# Design review: a nanobody against a bacterial CENP-V/GFA domain-containing protein

The nanobody covered a mixed surface on its target, a bacterial CENP-V/GFA domain-containing protein. Strands presented aromatic and aliphatic side chains among charged ones, and the neighbouring loops and helices added more acidic and basic groups.

Target sequence: MRIFSGKCLCGQVQVSLRGEPLRVGICHCMDCRKESGSAFTFYGIWRADQFERTGDTSEFQGRCFCPGCGSRVFSVDAREAEVKLGILSDAPTSLKPSYELWIKRREPWLRPVEGAEQYQQDRERAADEGPVDTRY

Starting nanobody sequence: EVQLVESGGGLVQPGGSLTLSCAASGSISRFYKMAWYRQAPGKKRELVAEIFRSGVTNYMDSVKGRFTISRDNAKNSVYLQMNSLRAEDTAVYYCAARESVLPDGRIDHWGQGTLVTVSS

Predicted starting complex, target first:
């Protein structure tokens, strides 16, 4: 079983991730740009039961960061944990994005990640999940 | 378990207007975003408009300038004002809500849909 470890810039927030992520992505949306101070975010998503953390975090609308050093670290809900892969201890991480979101905002000097699915905005995961009207 | 119920669909002539409403059974202020999707017969469901908790909105290209999404947290409701309707806007319209701030979060709640038919 693979284990990923990470910590914020000052080290007081730490994470441990057991097993492979459910998915790895890049998002170019305005929220992701503003929260990272970068042109995009690089993240992995694990099940919540794969994710452990220590240290004190503060949050803004669910976006957790280290109050001591400001590192944006993760966001967690009841089912999933999204981890900013820049905090992983190993670089390179050997994790490759399989998709990119909000490519309409991608800086023109960035090339698409080879082999990654390209989405103009959010993924259309809803096509298989919501109600289906068969009357037509 | 929050339930979403759409209303306001119907038959309208090209160039006409409709307002769709989506009433939630609970507070909508906690959702990261709410959205309207539509699905025409034989087509994939597509995002029409979305509104984030911050108030930022986004629209598919073909409806920009014609459709306006809005929300009223006090009434736990989201609206889609549709103007200058075209035959291509004919579809079942679904209200949707996402609780999670995660960048690839799933839609957690769906309405049952309301039919909009644009026909001359």
């Amino acid at each position: 079983m693979r284990i990923f470890s990470g910590k914020c810039l000052c080290g007081q927030v730490q994470v441990s991730l057991r097993g492979e992520p459910l998915r790895v992505g890049i998002c170019h949306c305005m929220d992701c740009r503003k929260e990272s101070g970068s042109a995009f975010t690089f993240y992995g998503i694990w099940r919540a039961d794969q994710f452990e953390r220590t240290g004190d975090t503060s949050e803004f609308q669910g976006r957790c960061f280290c109050p001591g050093c400001g590192s944006r670290v993760f966001s967690v809900d009841a089912r999933e944990a999204e981890v900013k892969l820049g905090i992983l201890s190993d670089a390179p991480t050997s994790l490759k994005p399989s998709y990119e979101l909000w490519i309409k905002r991608r800086e023109p000097w960035l090339r698409p990640v080879e082999g990654a699915e390209q989405y103009q905005q959010d993924r259309e995961r809803a096509a298989d999940e919501g109600p289906v009207d068969t009357r037509y | 378990e929050v339930q979403l119920v759409e209303s306001g669909g119907g038959l309208v002539q090209p160039g006409g207007s409709l307002t769709l409403s989506c009433a939630a059974s609970g507070s909508i202020s906690r959702f990261y975003k709410m959205a309207w999707y539509r699905q025409a017969p034989g087509k994939k469901r597509e995002l029409v408009a979305e509104i984030f908790r911050s108030g930022v909105t986004n629209y598919m290209d073909s409806v920009k300038g014609r459709f306006t999404i809005s929300r009223d947290n006090a009434k736990n409701s989201v609206y889609l004002q549709m103007n200058s309707l075209r035959a291509e806007d004919t579809a079942v319209y679904y209200c949707a809500a996402r609780e999670s701030v995660l960048p690839d979060g799933r839609i957690d709640h769906w309405g049952q849909g309301t039919l909009v038919t644009v026909s001359s």

All structures and effects on binding were a model's predictions, plausible estimates rather than measurements. Residues are numbered sequentially along each chain, not by an antibody scheme. Each design was made from, and compared with, the best one so far, called the incumbent.

## 1. N58Y and D104K

In CDR2, N58 lay against target W102 and hydrogen-bonded to Q121. In CDR3, D104 formed salt bridges with target R23, R123 and R125 and a hydrogen bond with Y99. With both replaced, the predicted hold on the target was far looser.

The model could not place this variant reliably. Putting lysine among arginines was a likely source of repulsion, although the tyrosine may also have contributed. The starting design remained the incumbent.

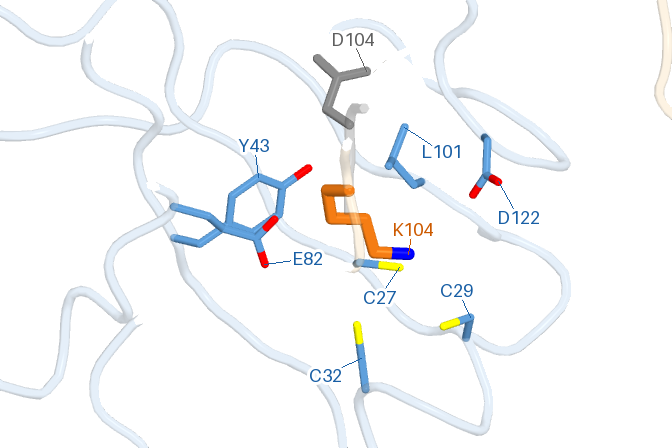
D104K, with the old side chain in gray, the new one in orange and target residues, including Y43, E82 and D122, in blue. Each close-up shows one of several predicted models, with close polar atoms joined by dashes; the text follows the consensus of the predictions, so the two can differ.

## 2. L102I and R106P

In CDR3, L102 rested against target S75, E80 and E82, while R106 paired with target E129 but also lay against the like-charged R125. For this variant, predicted binding improved, and both replacements were carried forward.

I102 kept the leucine's contacts and added target I45, V76 and D77, whereas P106 only grazed target R79. The binder's P103 backbone gained a hydrogen bond to target R23, and D104 lost its bond to target Y99. Isoleucine may have fitted the strands better, and proline may have relieved repulsion or stiffened the loop, but their effects were not separated.

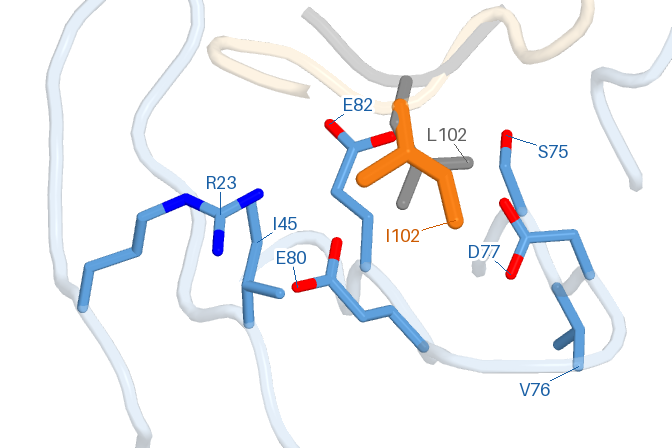
L102I with target I45, S75, V76, D77, E80 and E82.

## 3. Y32K and D108T

Y32 in CDR1 hydrogen-bonded to target D31, and D108 in CDR3 formed a salt bridge with target R79. Per the model, the replacements probably lowered affinity, so the incumbent stayed.

Neither new side chain found a lasting partner, and the bridge from binder K33 to target D122 also disappeared. Either replacement could have caused the decline. A lysine placed near an aspartate did not automatically pair with it.

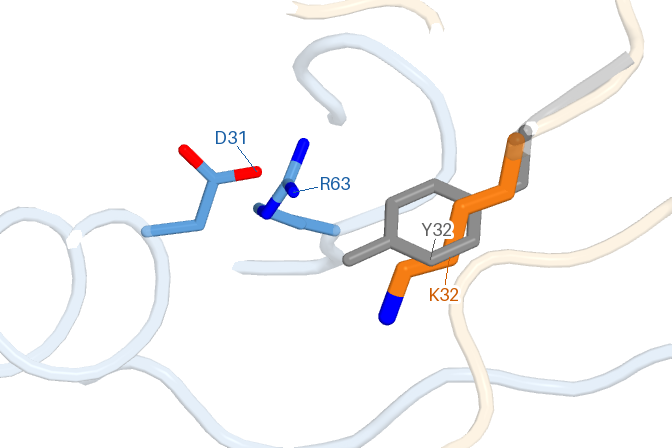
Y32K with target D31 and R63.

## 4. P103Y

P103 in CDR3 sat against target Y43 and E82, with its backbone hydrogen-bonded to target R23. Tyrosine made the modelled hold far looser and was not kept.

Y103 touched target C32, and its backbone bonded to target E82 instead. In CDR2, F52 lost its contact with target W102, and N58 its bond to target Q121. The large ring, or the loss of proline's backbone constraint, probably shifted how the binder sat.

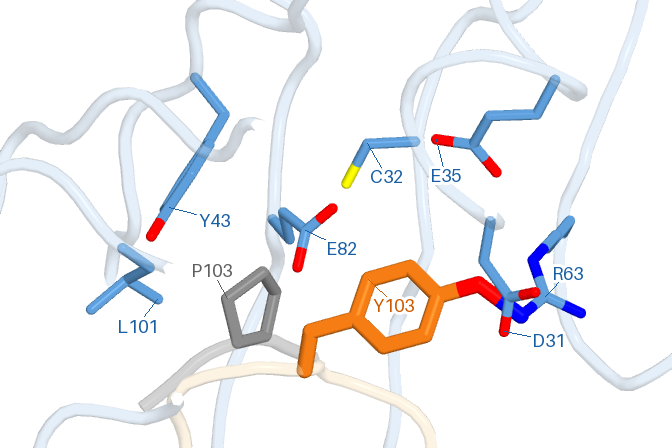
P103Y with target C32, Y43 and E82.

## 5. D104K and I107R

Binder D104 engaged target R23, R123 and R125, while I107, also in CDR3, only brushed target A126. For this variant, computed binding deteriorated sharply, and the incumbent stood.

The binder adopted a different pose, with K104 bridging to target D77 and E80, and R107 to target D122. Charge reversal plausibly drove the loop away from the arginines, though I107R may have shared the responsibility. The new salt bridges did not compensate for the arrangement they displaced.

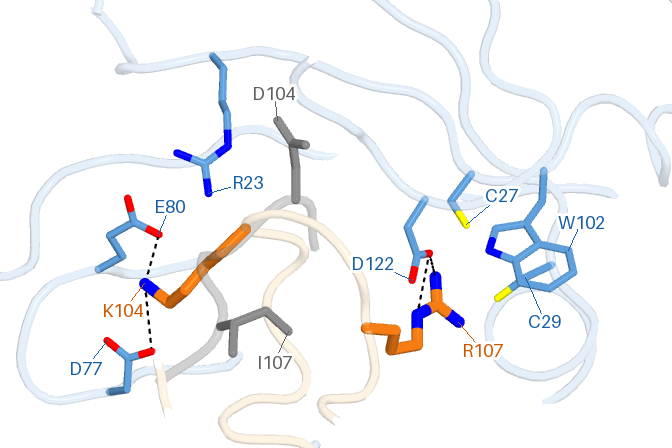
D104K and I107R with target R23, D77, E80 and D122.

## 6. P106Q

P106 in CDR3 made only glancing contact with target R79. Per the model, glutamine probably left affinity about the same, and proline was retained.

Q106 skimmed target R79, R125, A127 and D128. Binder D104 regained its hydrogen bond to target Y99, while P103 lost its backbone bond to target R23. The even result suggested that proline's rigidity was not essential at this peripheral position.

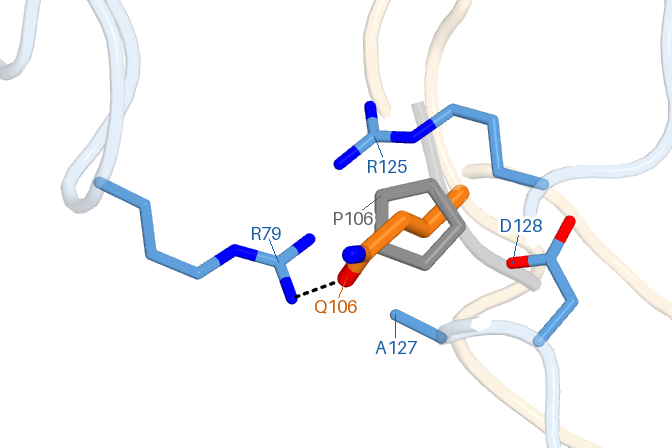
P106Q with target R79, R125, A127 and D128.

## 7. P103Y and I107Y

Within CDR3, P103 contacted target R23, Y43 and E82, and I107 lay just within reach of target A126. With tyrosine at both positions, the predicted hold was far looser, and neither was adopted.

No dependable pose emerged, so new contacts could not be assigned. P103Y alone had already produced a large setback and was probably sufficient here; I107Y did not rescue it.

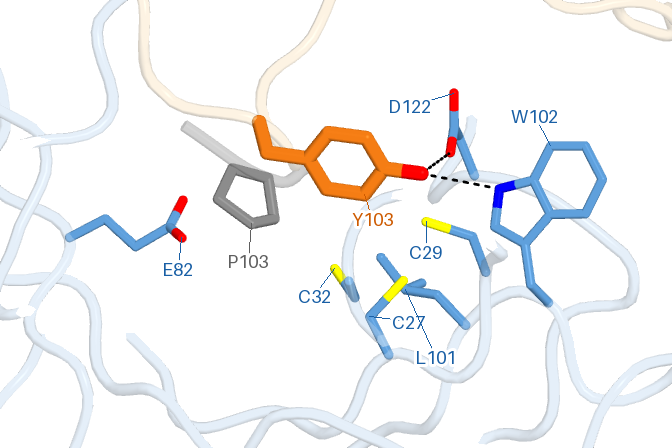
P103Y with target C32, E82, L101 and W102.

## 8. K33A and I102L

K33 in CDR1 formed a salt bridge with target D122, and I102 in CDR3 nestled among target I45, S75, V76, D77, E80 and E82. For this variant, modelled binding deteriorated greatly, leaving the incumbent in place.

The complex was too uncertain for its contacts to be read. Leucine had been compatible with a defined interface in the starting design, which cast suspicion on removing the lysine's charge, but neither replacement was tested alone.

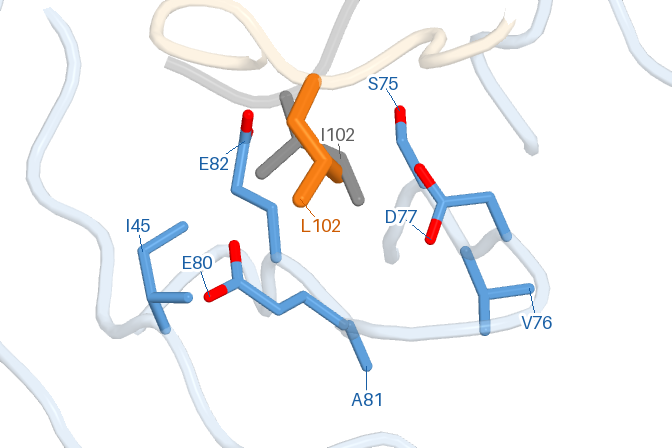
I102L with target I45, S75, V76, D77, E80 and E82.

## 9. D108P

D108, near the end of CDR3, paired with R79 in a target loop. Per the model, proline probably lowered affinity, and aspartate stayed.

P108 made no persistent contact, and a new hydrogen bond from binder R53 to target Q61 did not make up the difference. Threonine had also forfeited the salt bridge in design 3, so the missing negative charge was a reasonable explanation, perhaps compounded by backbone strain.

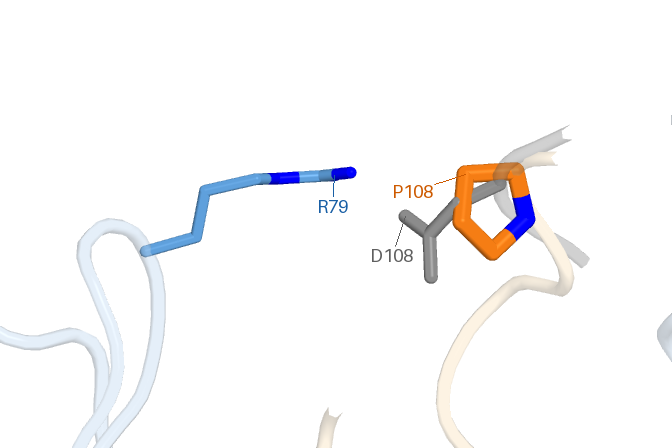
D108P with target R79.

## 10. P103L and D104S

Binder P103 leaned on target Y43 and E82, and its CDR3 neighbour D104 bridged to target R23, R123 and R125. Replacing both loosened the computed hold, so the incumbent was unchanged.

L103 kept the proline's partners and reached target C27 and C32. S104 hydrogen-bonded to target R23 and Y99 but could form no salt bridges, and binder I102 lost touch with target I45. The lost charge may have outweighed the extra packing, although leucine's own effect remained unknown.

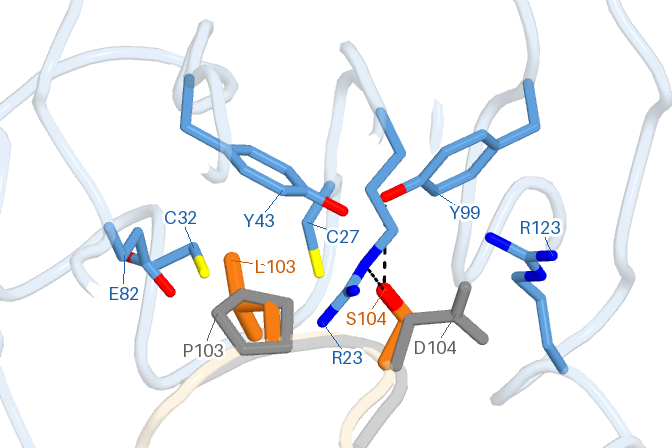
P103L and D104S with target R23, C27, C32, Y43, E82, Y99 and R123.

## 11. F52R

F52 in CDR2 lay against target W102. For the F52R variant, predicted binding improved, and it became the incumbent.

R52 contacted target C29 and formed salt bridges with target D31 and D122. Binder S54 also gained a hydrogen bond to target D31, and like-charge approaches to target R63 and K104 disappeared. Arginine's long side chain and broad charged tip apparently suited this acidic patch better than an aromatic ring did.

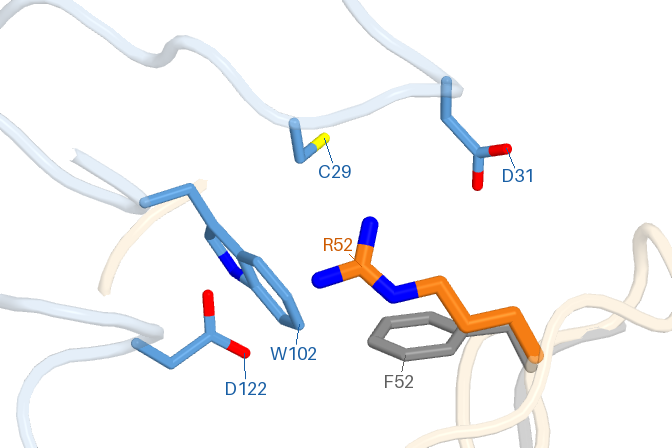
F52R with target C29, D31, W102 and D122.

## 12. V56I

V56 in CDR2 scarcely reached target D31. Per the model, isoleucine probably did not alter affinity appreciably, and it was not carried forward.

I56 settled against target M30, while framework R45 lost contact with target P131. One extra methylene group probably buried too little surface to matter, or the gain and loss cancelled.

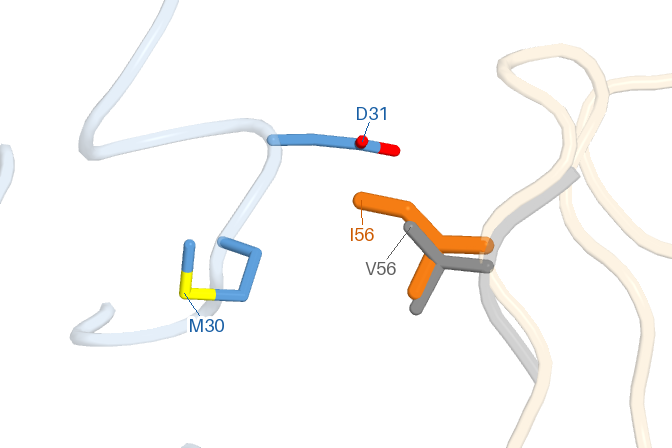
V56I with target M30 and D31.

## 13. S54R

S54 in CDR2 hydrogen-bonded to target D31. With arginine there, the expected hold was looser, so serine was kept.

R54 made a salt bridge with target D31 but came close to the positive K34 on the same helix. Binder R53 also approached target R63, and binder R98 lost its bridge to target D122. With R52 already engaging these aspartates, further positive charge probably brought more repulsion than attraction.

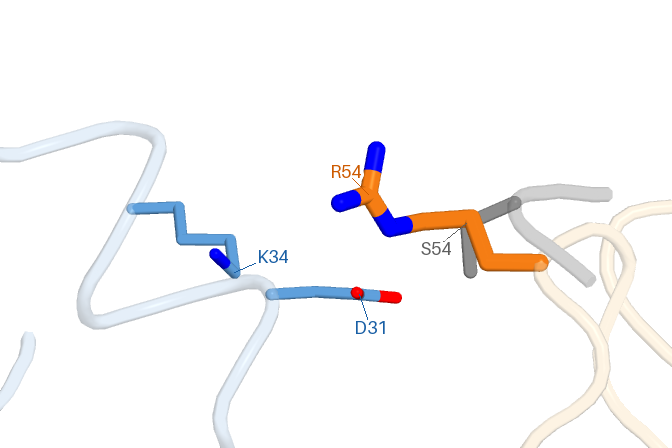
S54R with target D31 and K34.

## 14. D104S

In the incumbent's CDR3, D104 paired with target R23, R123 and R125 and hydrogen-bonded to Y99. For the D104S variant, modelled binding deteriorated, and the replacement was dropped.

S104 still touched target R23 and R123, but without salt bridges, and hydrogen bonds elsewhere were lost, including that from binder Y32 to target D31. This single replacement gave the clearest evidence that the arginine cluster favored a negative partner.

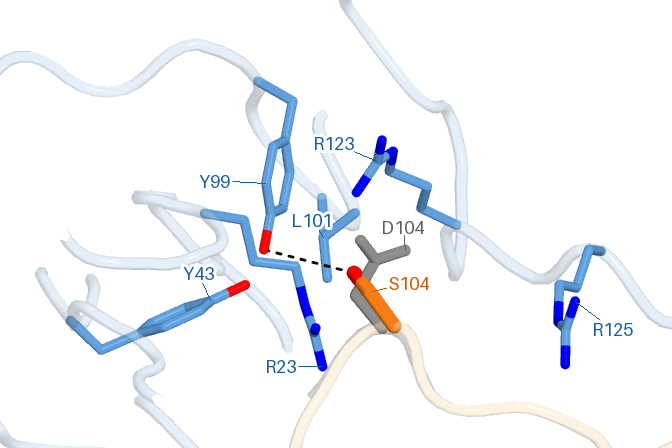
D104S with target R23, Y99, R123 and R125.

## 15. R52K and D108P

R52 in CDR2 touched target C29 and bridged D31 and D122, while D108 in CDR3 paired with target R79. Per the model, the replacements probably lowered affinity, and neither was retained.

K52 kept only the bridge to target D31, and P108 had no stable partner. Lysine's smaller charged group seemed unable to span both aspartates. However, D108P had been unfavorable alone, so the cost of R52K could not be established.

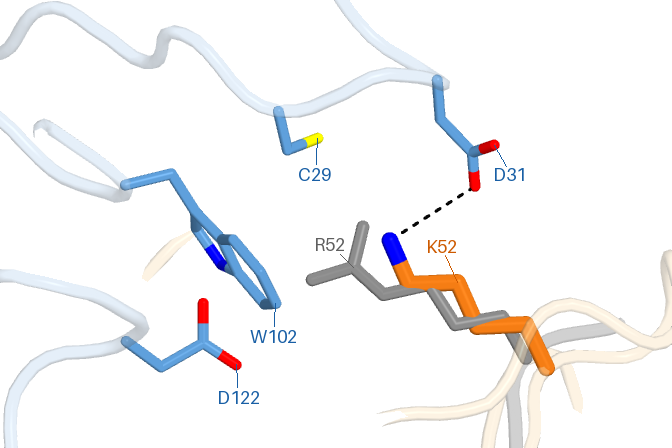
R52K with target C29, D31, W102 and D122.

## 16. T57I

T57 in CDR2 had no consistent contact with the target. Isoleucine made the predicted hold tighter, and this design became the incumbent.

I57 likewise stayed out of steady contact. Elsewhere, binder V56 met target M30 and framework D61 bridged to target K104, while contacts with target Q121, A126 and P131 were lost. A small repositioning of CDR2 was possible, but the contacts did not clearly explain the gain.

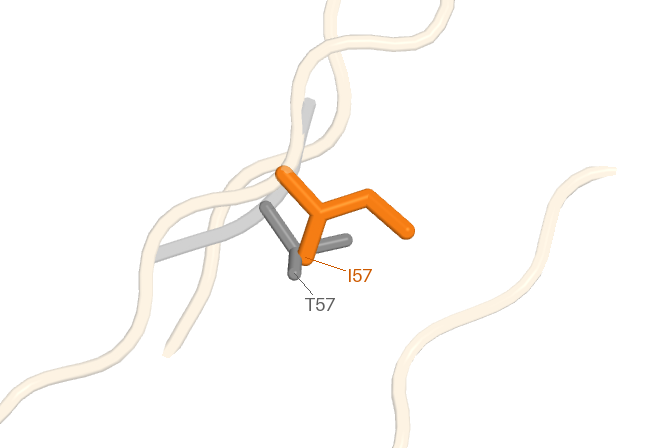
T57I, with no target residue near enough to be drawn.

## 17. R52Y

Binder R52 lay against target C29 and linked target D31 and D122. For the R52Y variant, computed binding deteriorated severely, and arginine stayed.

Y52 rested on target W102, as phenylalanine had, and hydrogen-bonded to target D122. The salt bridges vanished, along with other CDR2 contacts: E50 with target W102, V56 with target M30 and N58 with target R105. A neutral hydroxyl was apparently a poor substitute for a charge between the aspartates.

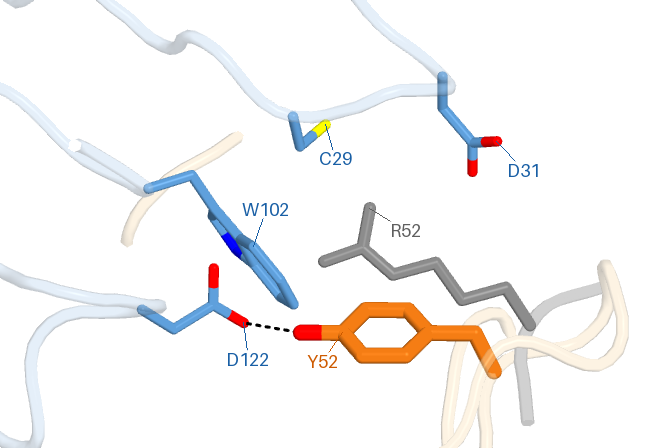
R52Y with target C29, D31, W102 and D122.

## The resulting nanobody

Design 16 was the best overall, carrying F52R, T57I, L102I and R106P. It was predicted to bind far better than the starting nanobody, and its interface was modelled with confidence.

Final sequence: EVQLVESGGGLVQPGGSLTLSCAASGSISRFYKMAWYRQAPGKKRELVAEIRRSGVINYMDSVKGRFTISRDNAKNSVYLQMNSLRAEDTAVYYCAARESVIPDGPIDHWGQGTLVTVSS

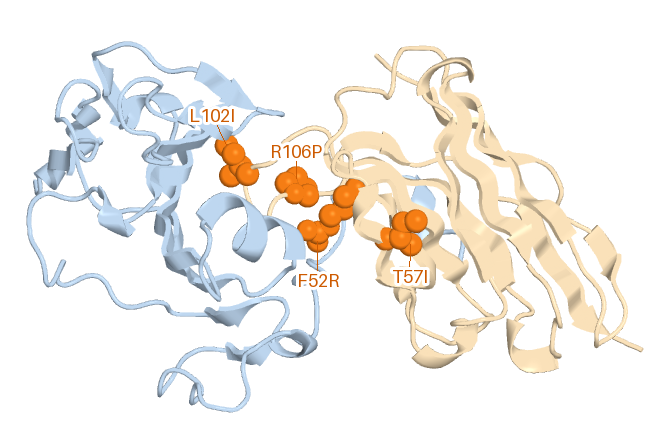
The whole final complex, with the target in pale blue, the binder in pale orange and the side chains that differ from the start as orange spheres.

## What the target wanted from a binder

In CDR3, the predictions favored aspartate at 104, facing target R23, R123 and R125, and aspartate at 108, facing target R79. They also favored compact proline at 103, against target Y43 and E82. Isoleucine at 102, spread across the target's strands, was favored together with an uncharged residue at 106, where proline and glutamine served about equally.

In CDR2, the predictions favored arginine at 52, spanning target D31 and D122, small polar serine at 54 and, for unclear reasons, isoleucine at 57. Position 56 accepted valine or isoleucine. In CDR1, Y32 and K33 engaged the same target aspartates and appeared worth keeping, though each was replaced only alongside another residue.

The predictions argued against neutralizing or reversing the charge at binder position 104, removing the acid at 108, placing tyrosine at 103 or an aromatic ring at 52, and adding arginine at 54 beside target K34. Overall, they favored charges matched to the whole local patch of the target, including the neighbours of each salt-bridge partner.